# Swapping side chains on a nanobody against a HIT domain protein

The target is a HIT domain-containing protein from Thermoplasmatales.

Target sequence: MYDETCVFCREIANKGNAAFVYGNSNILAFMDNAPIEEGHVLVIPRNHYENIYDVDKDIYLELQLAVKRIAIAIRETLKTDGLNIGQNNGRVANQMVMHYHVHIIPRYYRKKINWERETARIDDLEIIATRIRAGIKEVEL

Starting nanobody, with both chains numbered sequentially: QLQLVESGGGLVQAGGSMRLSCAASRNVQYYNMGWHRQAPGKQRELVAKILFGIADYADSVKGRFTISRDNTKNTVYLQMNSLKVEDTAVYYCAAKLGTSSDPYWGQGTQVTVSS

Structure prediction before any mutation:
Amino acid sequence: MYDETCVFCREIANKGNAAFVYGNSNILAFMDNAPIEEGHVLVIPRNHYENIYDVDKDIYLELQLAVKRIAIAIRETLKTDGLNIGQNNGRVANQMVMHYHVHIIPRYYRKKINWERETARIDDLEIIATRIRAGIKEVEL
Amino acid sequence: QLQLVESGGGLVQAGGSMRLSCAASRNVQYYNMGWHRQAPGKQRELVAKILFGIADYADSVKGRFTISRDNTKNTVYLQMNSLKVEDTAVYYCAAKLGTSSDPYWGQGTQVTVSS
Repeated sequence: MYDETCVFCREIANKGNAAFVYGNSNILAFMDNAPIEEGHVLVIPRNHYENIYDVDKDIYLELQLAVKRIAIAIRETLKTDGLNIGQNNGRVANQMVMHYHVHIIPRYYRKKINWERETARIDDLEIIATRIRAGIKEVEL
Repeated sequence: QLQLVESGGGLVQAGGSMRLSCAASRNVQYYNMGWHRQAPGKQRELVAKILFGIADYADSVKGRFTISRDNTKNTVYLQMNSLKVEDTAVYYCAAKLGTSSDPYWGQGTQVTVSS
């Protein structure tokens, strides 16, 4: 359920140290603070599961629905041309935080990828999160 | 600018109950909301916090206090039961959004528990 060695458990689920775009008792979604692209979101179960093999079926299903809702909101509010949605499961697949998470990464026509992955300013993350939150309210599934 | 206004404090006898309210000036659904208290001559301490429906409590109040929120009213509550003289303090509502290190604070409400 909670793992004190997990940065997502400590900083996100417990302390709320994130720019949240979605949340309930099961699912949290927040802005990546070193985004590949502006609007890069992470979606996690609130409870600790290491990877897709570990996550409870009902939590997994709820998380995927949240991903769909957030993806629609990102498309509409940030006017994205596309989205990458992906996950890494296991260290060999480049999973760096051992807490199951899904990436939602905005993509724009004719925009270069930010290969340096600069740490985003906190104020910028909160501004973008506020826009996405407003968009989520408008989503019908 | 988020504003927080506490209410519901006052004088109560030991063993009694009291409910504090914290009205927020806007939607606080995404905030880590909390109650802190400061007794005379002591440092402010966390009493309870709630984030997306999950509450956490200081050991000294577990089983006696309950934090809750009503997002439709932008209000956070602290139900305090089985009050002790040691619960006497100014109670502050706090709201923290994102990775900011600086929470918003209310003005505080006095709770006095008499024996």

Each effect comes from comparing predicted interfaces, so structures and outcomes alike are computed rather than measured.

## Step 1: F52L

Incorporating F52L is predicted to reduce affinity. Phe52, in the binder's CDR2 loop, rests against the target's Phe20, Gly23, Asn24 and Leu28 and shares a backbone hydrogen bond with its Ser25. The leucine variant has no reliable placement, perhaps because a smaller, branched side chain cannot cover this patch as a flat ring does. The starting design remains the template, the best design so far and the base for the next swap.

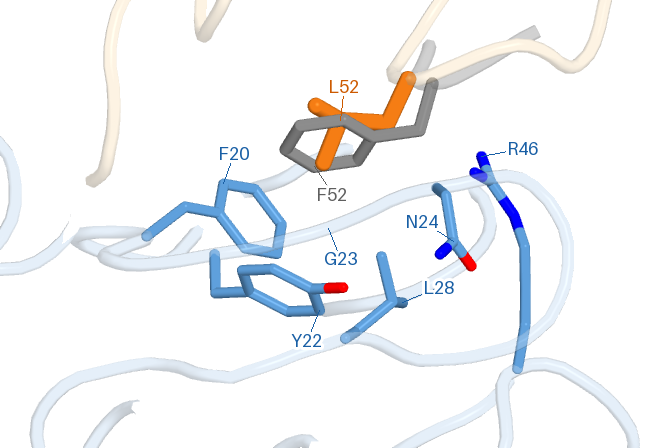
F52L, with the old side chain in gray, the new one in orange, and target Phe20, Gly23, Asn24 and Leu28 in blue. In every panel, a dashed line is a polar contact in that particular model; a bond that most other predictions lack is treated as absent in the text.

## Step 2: K96Q

The K96Q variant's affinity probably sinks below the template's. Lys96, in the binder's CDR3, hydrogen-bonds to target Asn17. Glutamine is shorter and uncharged and may fail to keep that link, though the modelled complex is too uncertain to tell. Lysine stays.

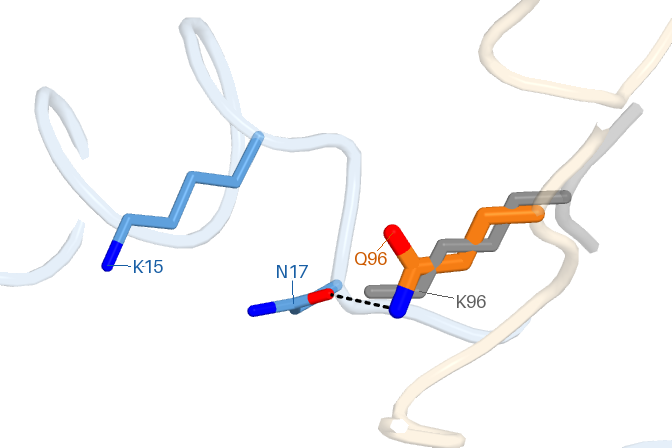
K96Q beside target Lys15 and Asn17.

## Step 3: T99D

T99D on the binder sends predicted binding far below the template's. Thr99 of CDR3 nestles against the target's Asn17, Ala18 and Ile122, whereas the aspartate variant finds no convincing fit. A likely reason is that aspartate gives up threonine's methyl group and brings a charge next to nonpolar side chains. The swap is dropped.

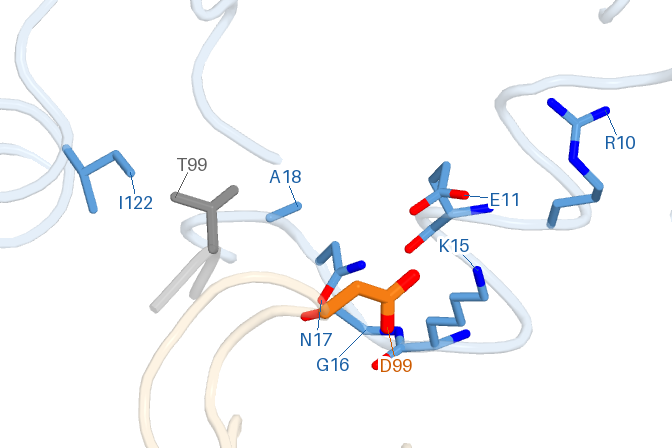
T99D laid onto the template's pose, near target Asn17, Ala18 and Ile122.

## Step 4: L51D

For L51D, computed binding to the target is far lower. The binder's Leu51, in CDR2, leans on target Phe20 while its backbone hydrogen-bonds to target Arg46. With aspartate, the docking becomes uncertain. A carboxylate is costly to strip of water and probably makes a poor partner for the aromatic ring, so leucine stays.

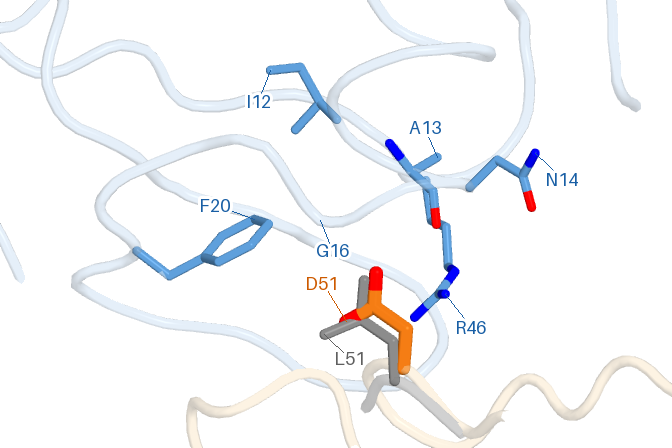
L51D overlaid on the template's pose, near target Phe20 and Arg46.

## Step 5: L97T

L97T is a predicted gain for binding. Leu97 in CDR3 presses against target Glu126, while threonine only grazes that residue and the target's Gly16 and Ala18. The binder's Thr99 also loses its packing against target Asn17. Lighter contact does not explain a gain, although a small polar group may suit the charged neighbor better than leucine does. This variant becomes the template.

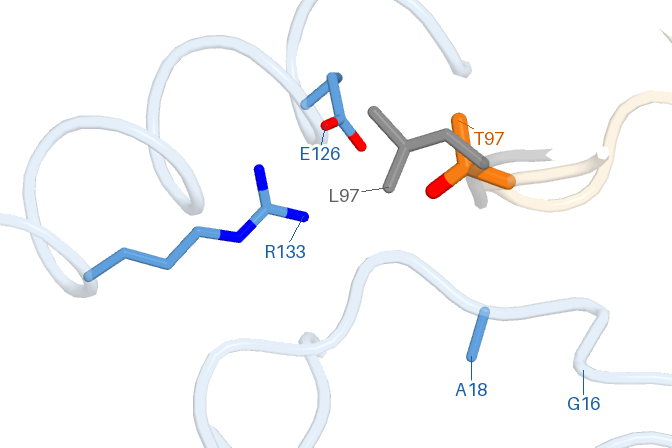
L97T with target Gly16, Ala18, Glu126 and Arg133.

## Step 6: K96Q

Incorporating K96Q, now alongside Thr97, is expected to boost affinity. The lysine's hydrogen bond to target Asn17 gives way to faint contact with the target's Lys15, Gly16 and Asn17. Elsewhere, the binder's Tyr31 gains a hydrogen bond to target Glu126, which may account for the benefit.

The same swap loses in step 2, and the two backgrounds differ only at binder position 97. A swap's value can therefore depend on its neighbor. K96Q joins the template.

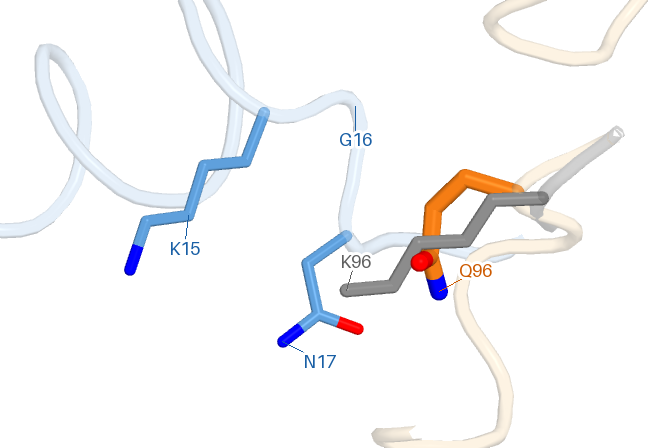
K96Q next to target Lys15, Gly16 and Asn17.

## Step 7: Y30M

The Y30M variant's affinity probably falls far below the template's. Tyr30, in the binder's CDR1, lies against the target's Phe20, Val21 and Arg133. Methionine leaves the complex without a dependable arrangement, suggesting that a flexible chain cannot replace a broad, rigid ring here. Tyrosine is kept.

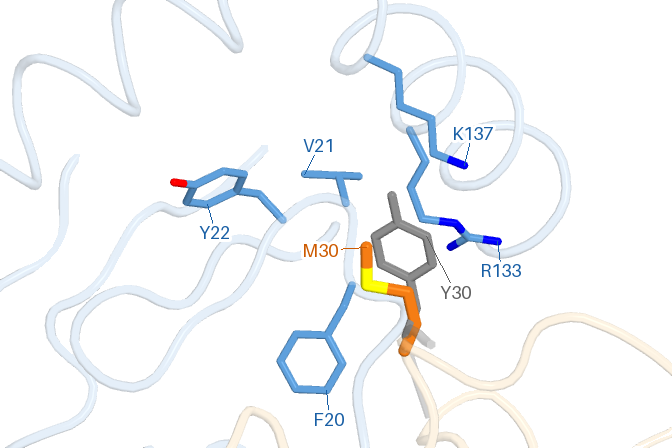
Y30M among target Phe20, Val21, Tyr22 and Arg133.

## Step 8: F52L

With F52L on the binder, modelled binding is sharply down against the updated template. Phe52 now spans the target's Phe20, Tyr22, Gly23, Asn24 and Leu28, with a backbone hydrogen bond to its Arg46. Leucine again yields no trustworthy pose, so being hydrophobic seems insufficient at this position. The template keeps its ring.

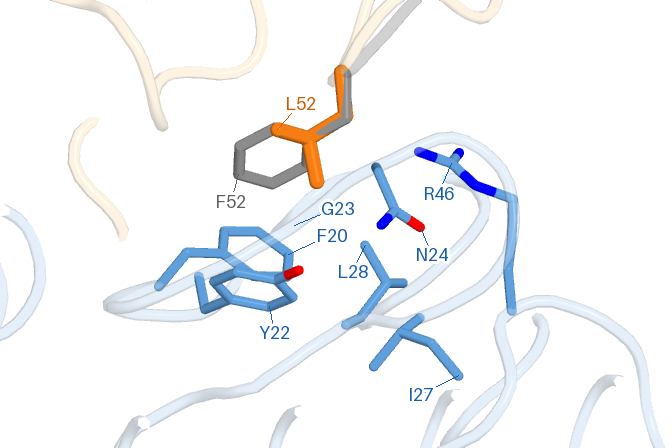
F52L laid onto the template's pose, facing target Phe20, Tyr22, Asn24 and Leu28.

## Step 9: G98Q

For G98Q, predicted binding is much lower. Gly98 in CDR3 makes a backbone-to-backbone hydrogen bond with target Ala18. Glutamine trades this for packing against the target's Ile122 and Glu126. Meanwhile, binder Tyr30 loses contact with target Val21, and binder Tyr31 loses its bond to target Glu126. The added side chain appears to cost more in existing contacts than it brings in new ones. Glycine stays.

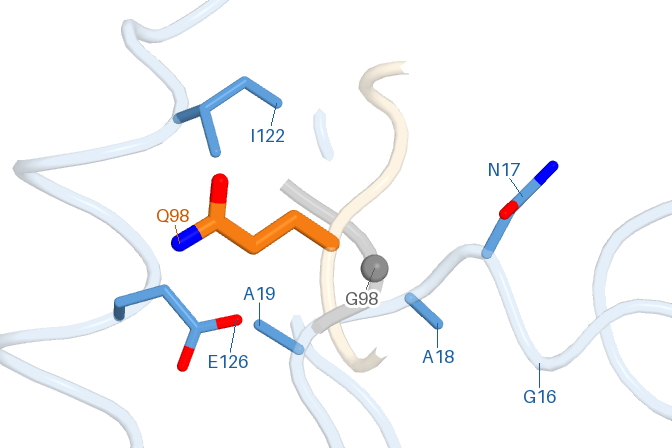
G98Q with target Ala18, Ile122 and Glu126.

## Step 10: I54V

I54V is a computed gain for binding. Isoleucine and valine at this CDR2 position both sit against the target's Ser25 and Arg46, so the contacts do not explain the difference. Valine keeps the branched, nonpolar shape with one carbon fewer and may simply fit more easily. It is carried forward with L97T and K96Q.

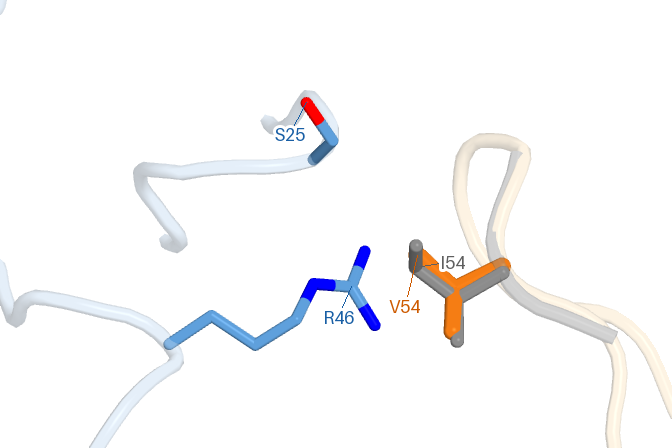
I54V beside target Ser25 and Arg46.

## Step 11: G98V

Incorporating G98V is predicted to weaken affinity. In this template, Gly98 just brushes the target loop from Gly16 to Ala19. Valine instead meets the target's Ile122 and Glu126, and binder Tyr31 loses both its hydrogen bond and its packing with that glutamate. Polar and nonpolar replacements disturb the same bond, which points to bulk as the likely problem. The swap is set aside.

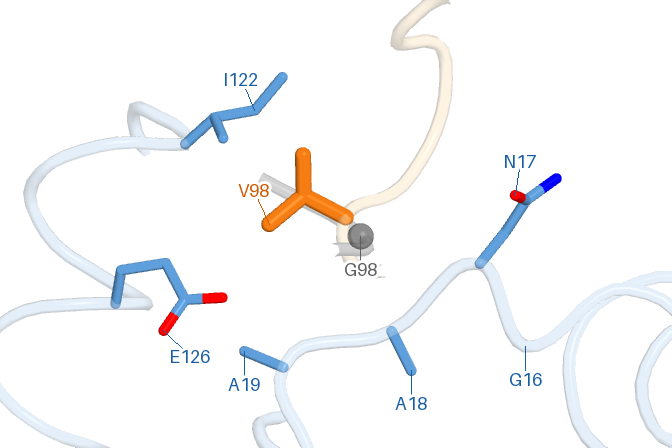
G98V with the target's Gly16 to Ala19 loop, Ile122 and Glu126.

## Step 12: Q29E

The Q29E variant's affinity probably rises above the template's. Gln29 in CDR1 has no lasting contact with the target, but glutamate forms a salt bridge with Lys137 on a target helix. The two side chains are nearly the same size, so the benefit plausibly comes from adding a complementary charge without crowding anything. Q29E enters the template.

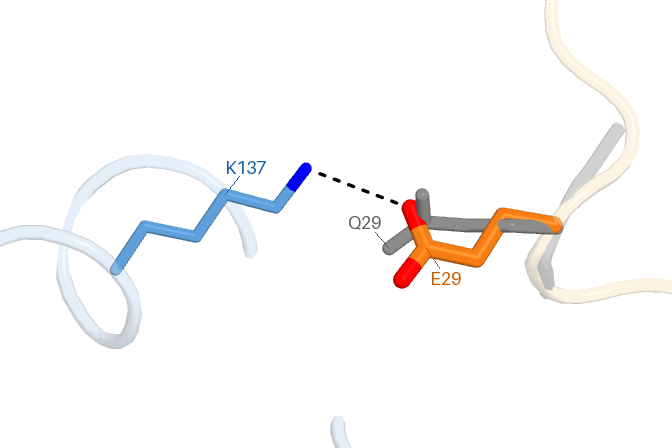
Q29E and target Lys137.

## Step 13: F52H

F52H on the binder takes expected binding far below the template's. Histidine still touches the target's Phe20, Gly23, Asn24 and Leu28, and its backbone picks up a hydrogen bond to target Arg46. However, it loses target Tyr22, and binder Tyr31 loses its bond to target Glu126. A smaller, more polar ring apparently serves this patch poorly, even with most contacts preserved. Phe52 remains.

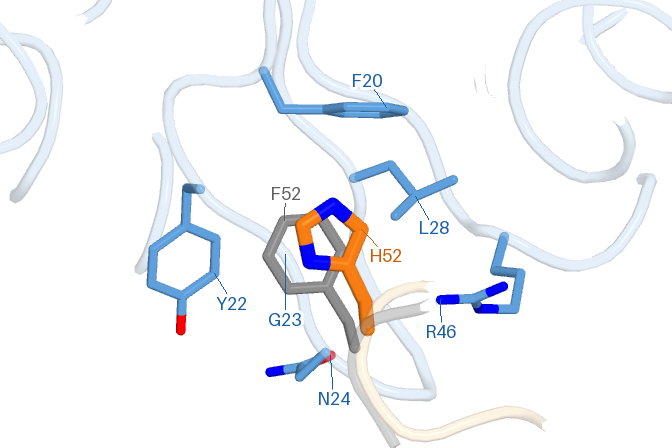
F52H among target Phe20, Tyr22, Gly23, Asn24, Leu28 and Arg46.

## Step 14: K49D

For K49D, modelled binding to the target is about steady. Lys49 in CDR2 both hydrogen-bonds to and rests against target Asn14, which the shorter aspartate hardly reaches. Losing the bond and reversing the charge make little difference, suggesting that this contact is dispensable. With no clear gain, the template keeps lysine.

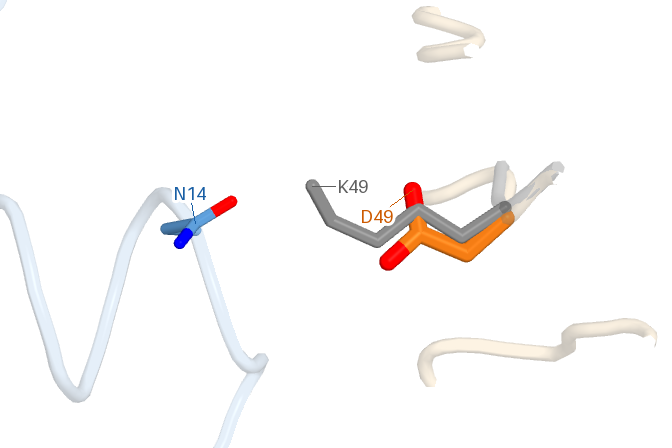
K49D beside target Asn14.

## Step 15: L51S

L51S is a large predicted loss for binding. Leucine provides contact with target Phe20 and a backbone bond to target Arg46, while the serine variant cannot be placed with confidence. Serine is uncharged yet suffers as aspartate does, so the missing nonpolar bulk is a plausible common cause. The template is unchanged.

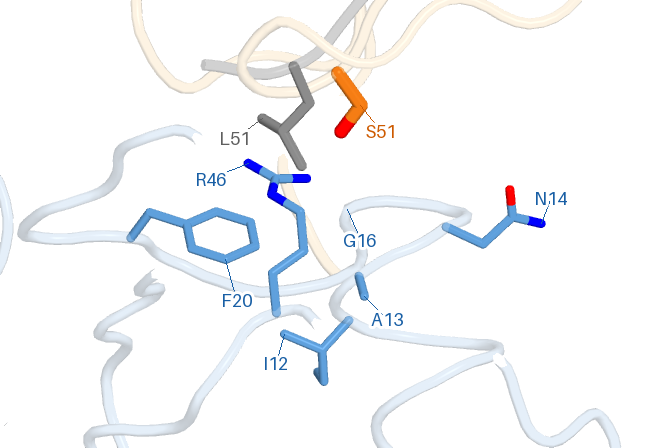
L51S near target Ile12, Ala13, Phe20 and Arg46.

## Step 16: K49L

Incorporating K49L is expected to lower affinity. Leucine gives up lysine's hydrogen bond and only skims target Asn14, although binder Asn32 gains contact with target Gly16. Aspartate loses the same bond without a clear penalty, so that alone cannot explain the result. The position may prefer a polar side chain of either charge. Lysine is retained.

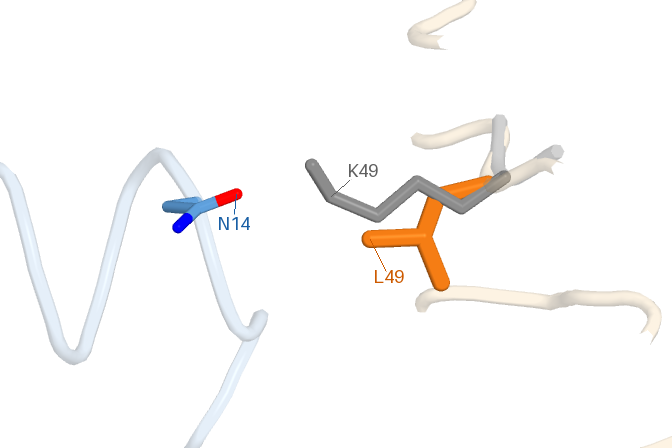
K49L next to target Asn14.

## Step 17: L51R

The L51R variant's affinity probably drops far beneath the template's. Where leucine lies against target Phe20 and bonds through its backbone to target Arg46, arginine gives no settled binding mode. Repulsion from Arg46 could contribute, but acidic, neutral and basic replacements all fare badly. The simplest inference is that this spot needs a hydrophobic side chain, and Leu51 stays.

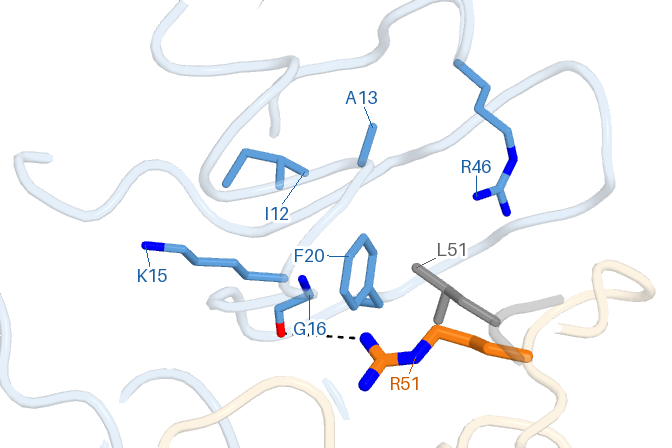
L51R with target Ile12, Lys15, Phe20 and Arg46.

## Step 18: F52D

With F52D on the binder, predicted binding is steeply down from the template's. Phenylalanine covers the target's Phe20, Tyr22, Gly23, Asn24 and Leu28, whereas the aspartate variant has no credible docking. Small and charged, aspartate presumably offers even less of the broad nonpolar face than leucine or histidine does. The swap is discarded.

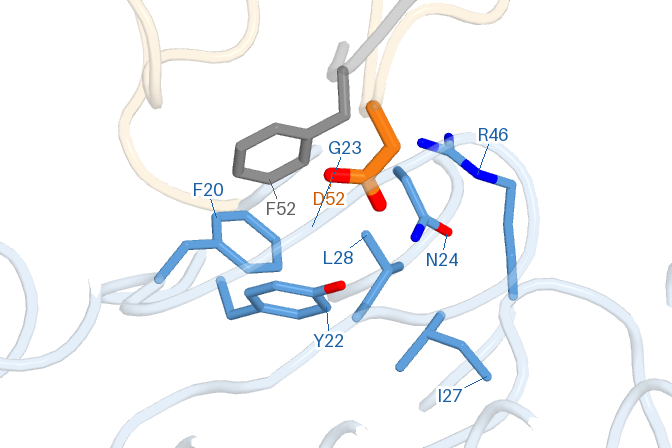
F52D overlaid on the template's pose, near target Phe20, Tyr22, Asn24 and Leu28.

## Q29E+I54V+K96Q+L97T

The best design overall carries Q29E+I54V+K96Q+L97T. Its predicted binding is far better than the starting nanobody's, and its interface is modelled with confidence.

Final sequence: QLQLVESGGGLVQAGGSMRLSCAASRNVEYYNMGWHRQAPGKQRELVAKILFGVADYADSVKGRFTISRDNTKNTVYLQMNSLKVEDTAVYYCAAQTGTSSDPYWGQGTQVTVSS

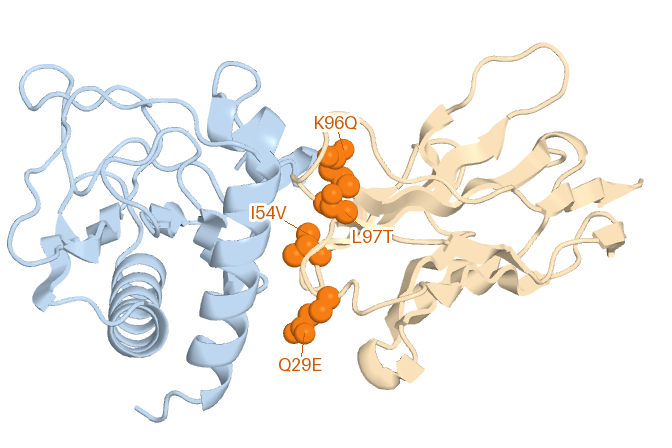
The whole final complex, with the target in pale blue, the binder in pale orange and the side chains of Q29E+I54V+K96Q+L97T as orange spheres.

## What this target wants from a binder

The predictions favor a hydrophobic cluster around target Phe20, built from the binder's Tyr30, Leu51 and Phe52. That means large aromatic rings at positions 30 and 52 and a nonpolar side chain at 51. Nearby, valine at binder position 54 is preferred to isoleucine against the target's Ser25 and Arg46.

Around this cluster, the favored design makes polar links: binder Glu29 pairs with target Lys137, binder Tyr31 bonds to target Glu126, and binder Asn32 bonds to the target backbone at Asn14 and Lys15. In CDR3, the predictions favor threonine at 97, glutamine at 96 once that threonine is present, glycine at 98, and Thr99 against target Ile122. Binder position 49 accepts either lysine or aspartate.

The swaps to avoid, by these predictions, are methionine at binder position 30, leucine at 49, polar or charged residues at 51, smaller or more polar ones at 52, added bulk at 98 and aspartate at 99.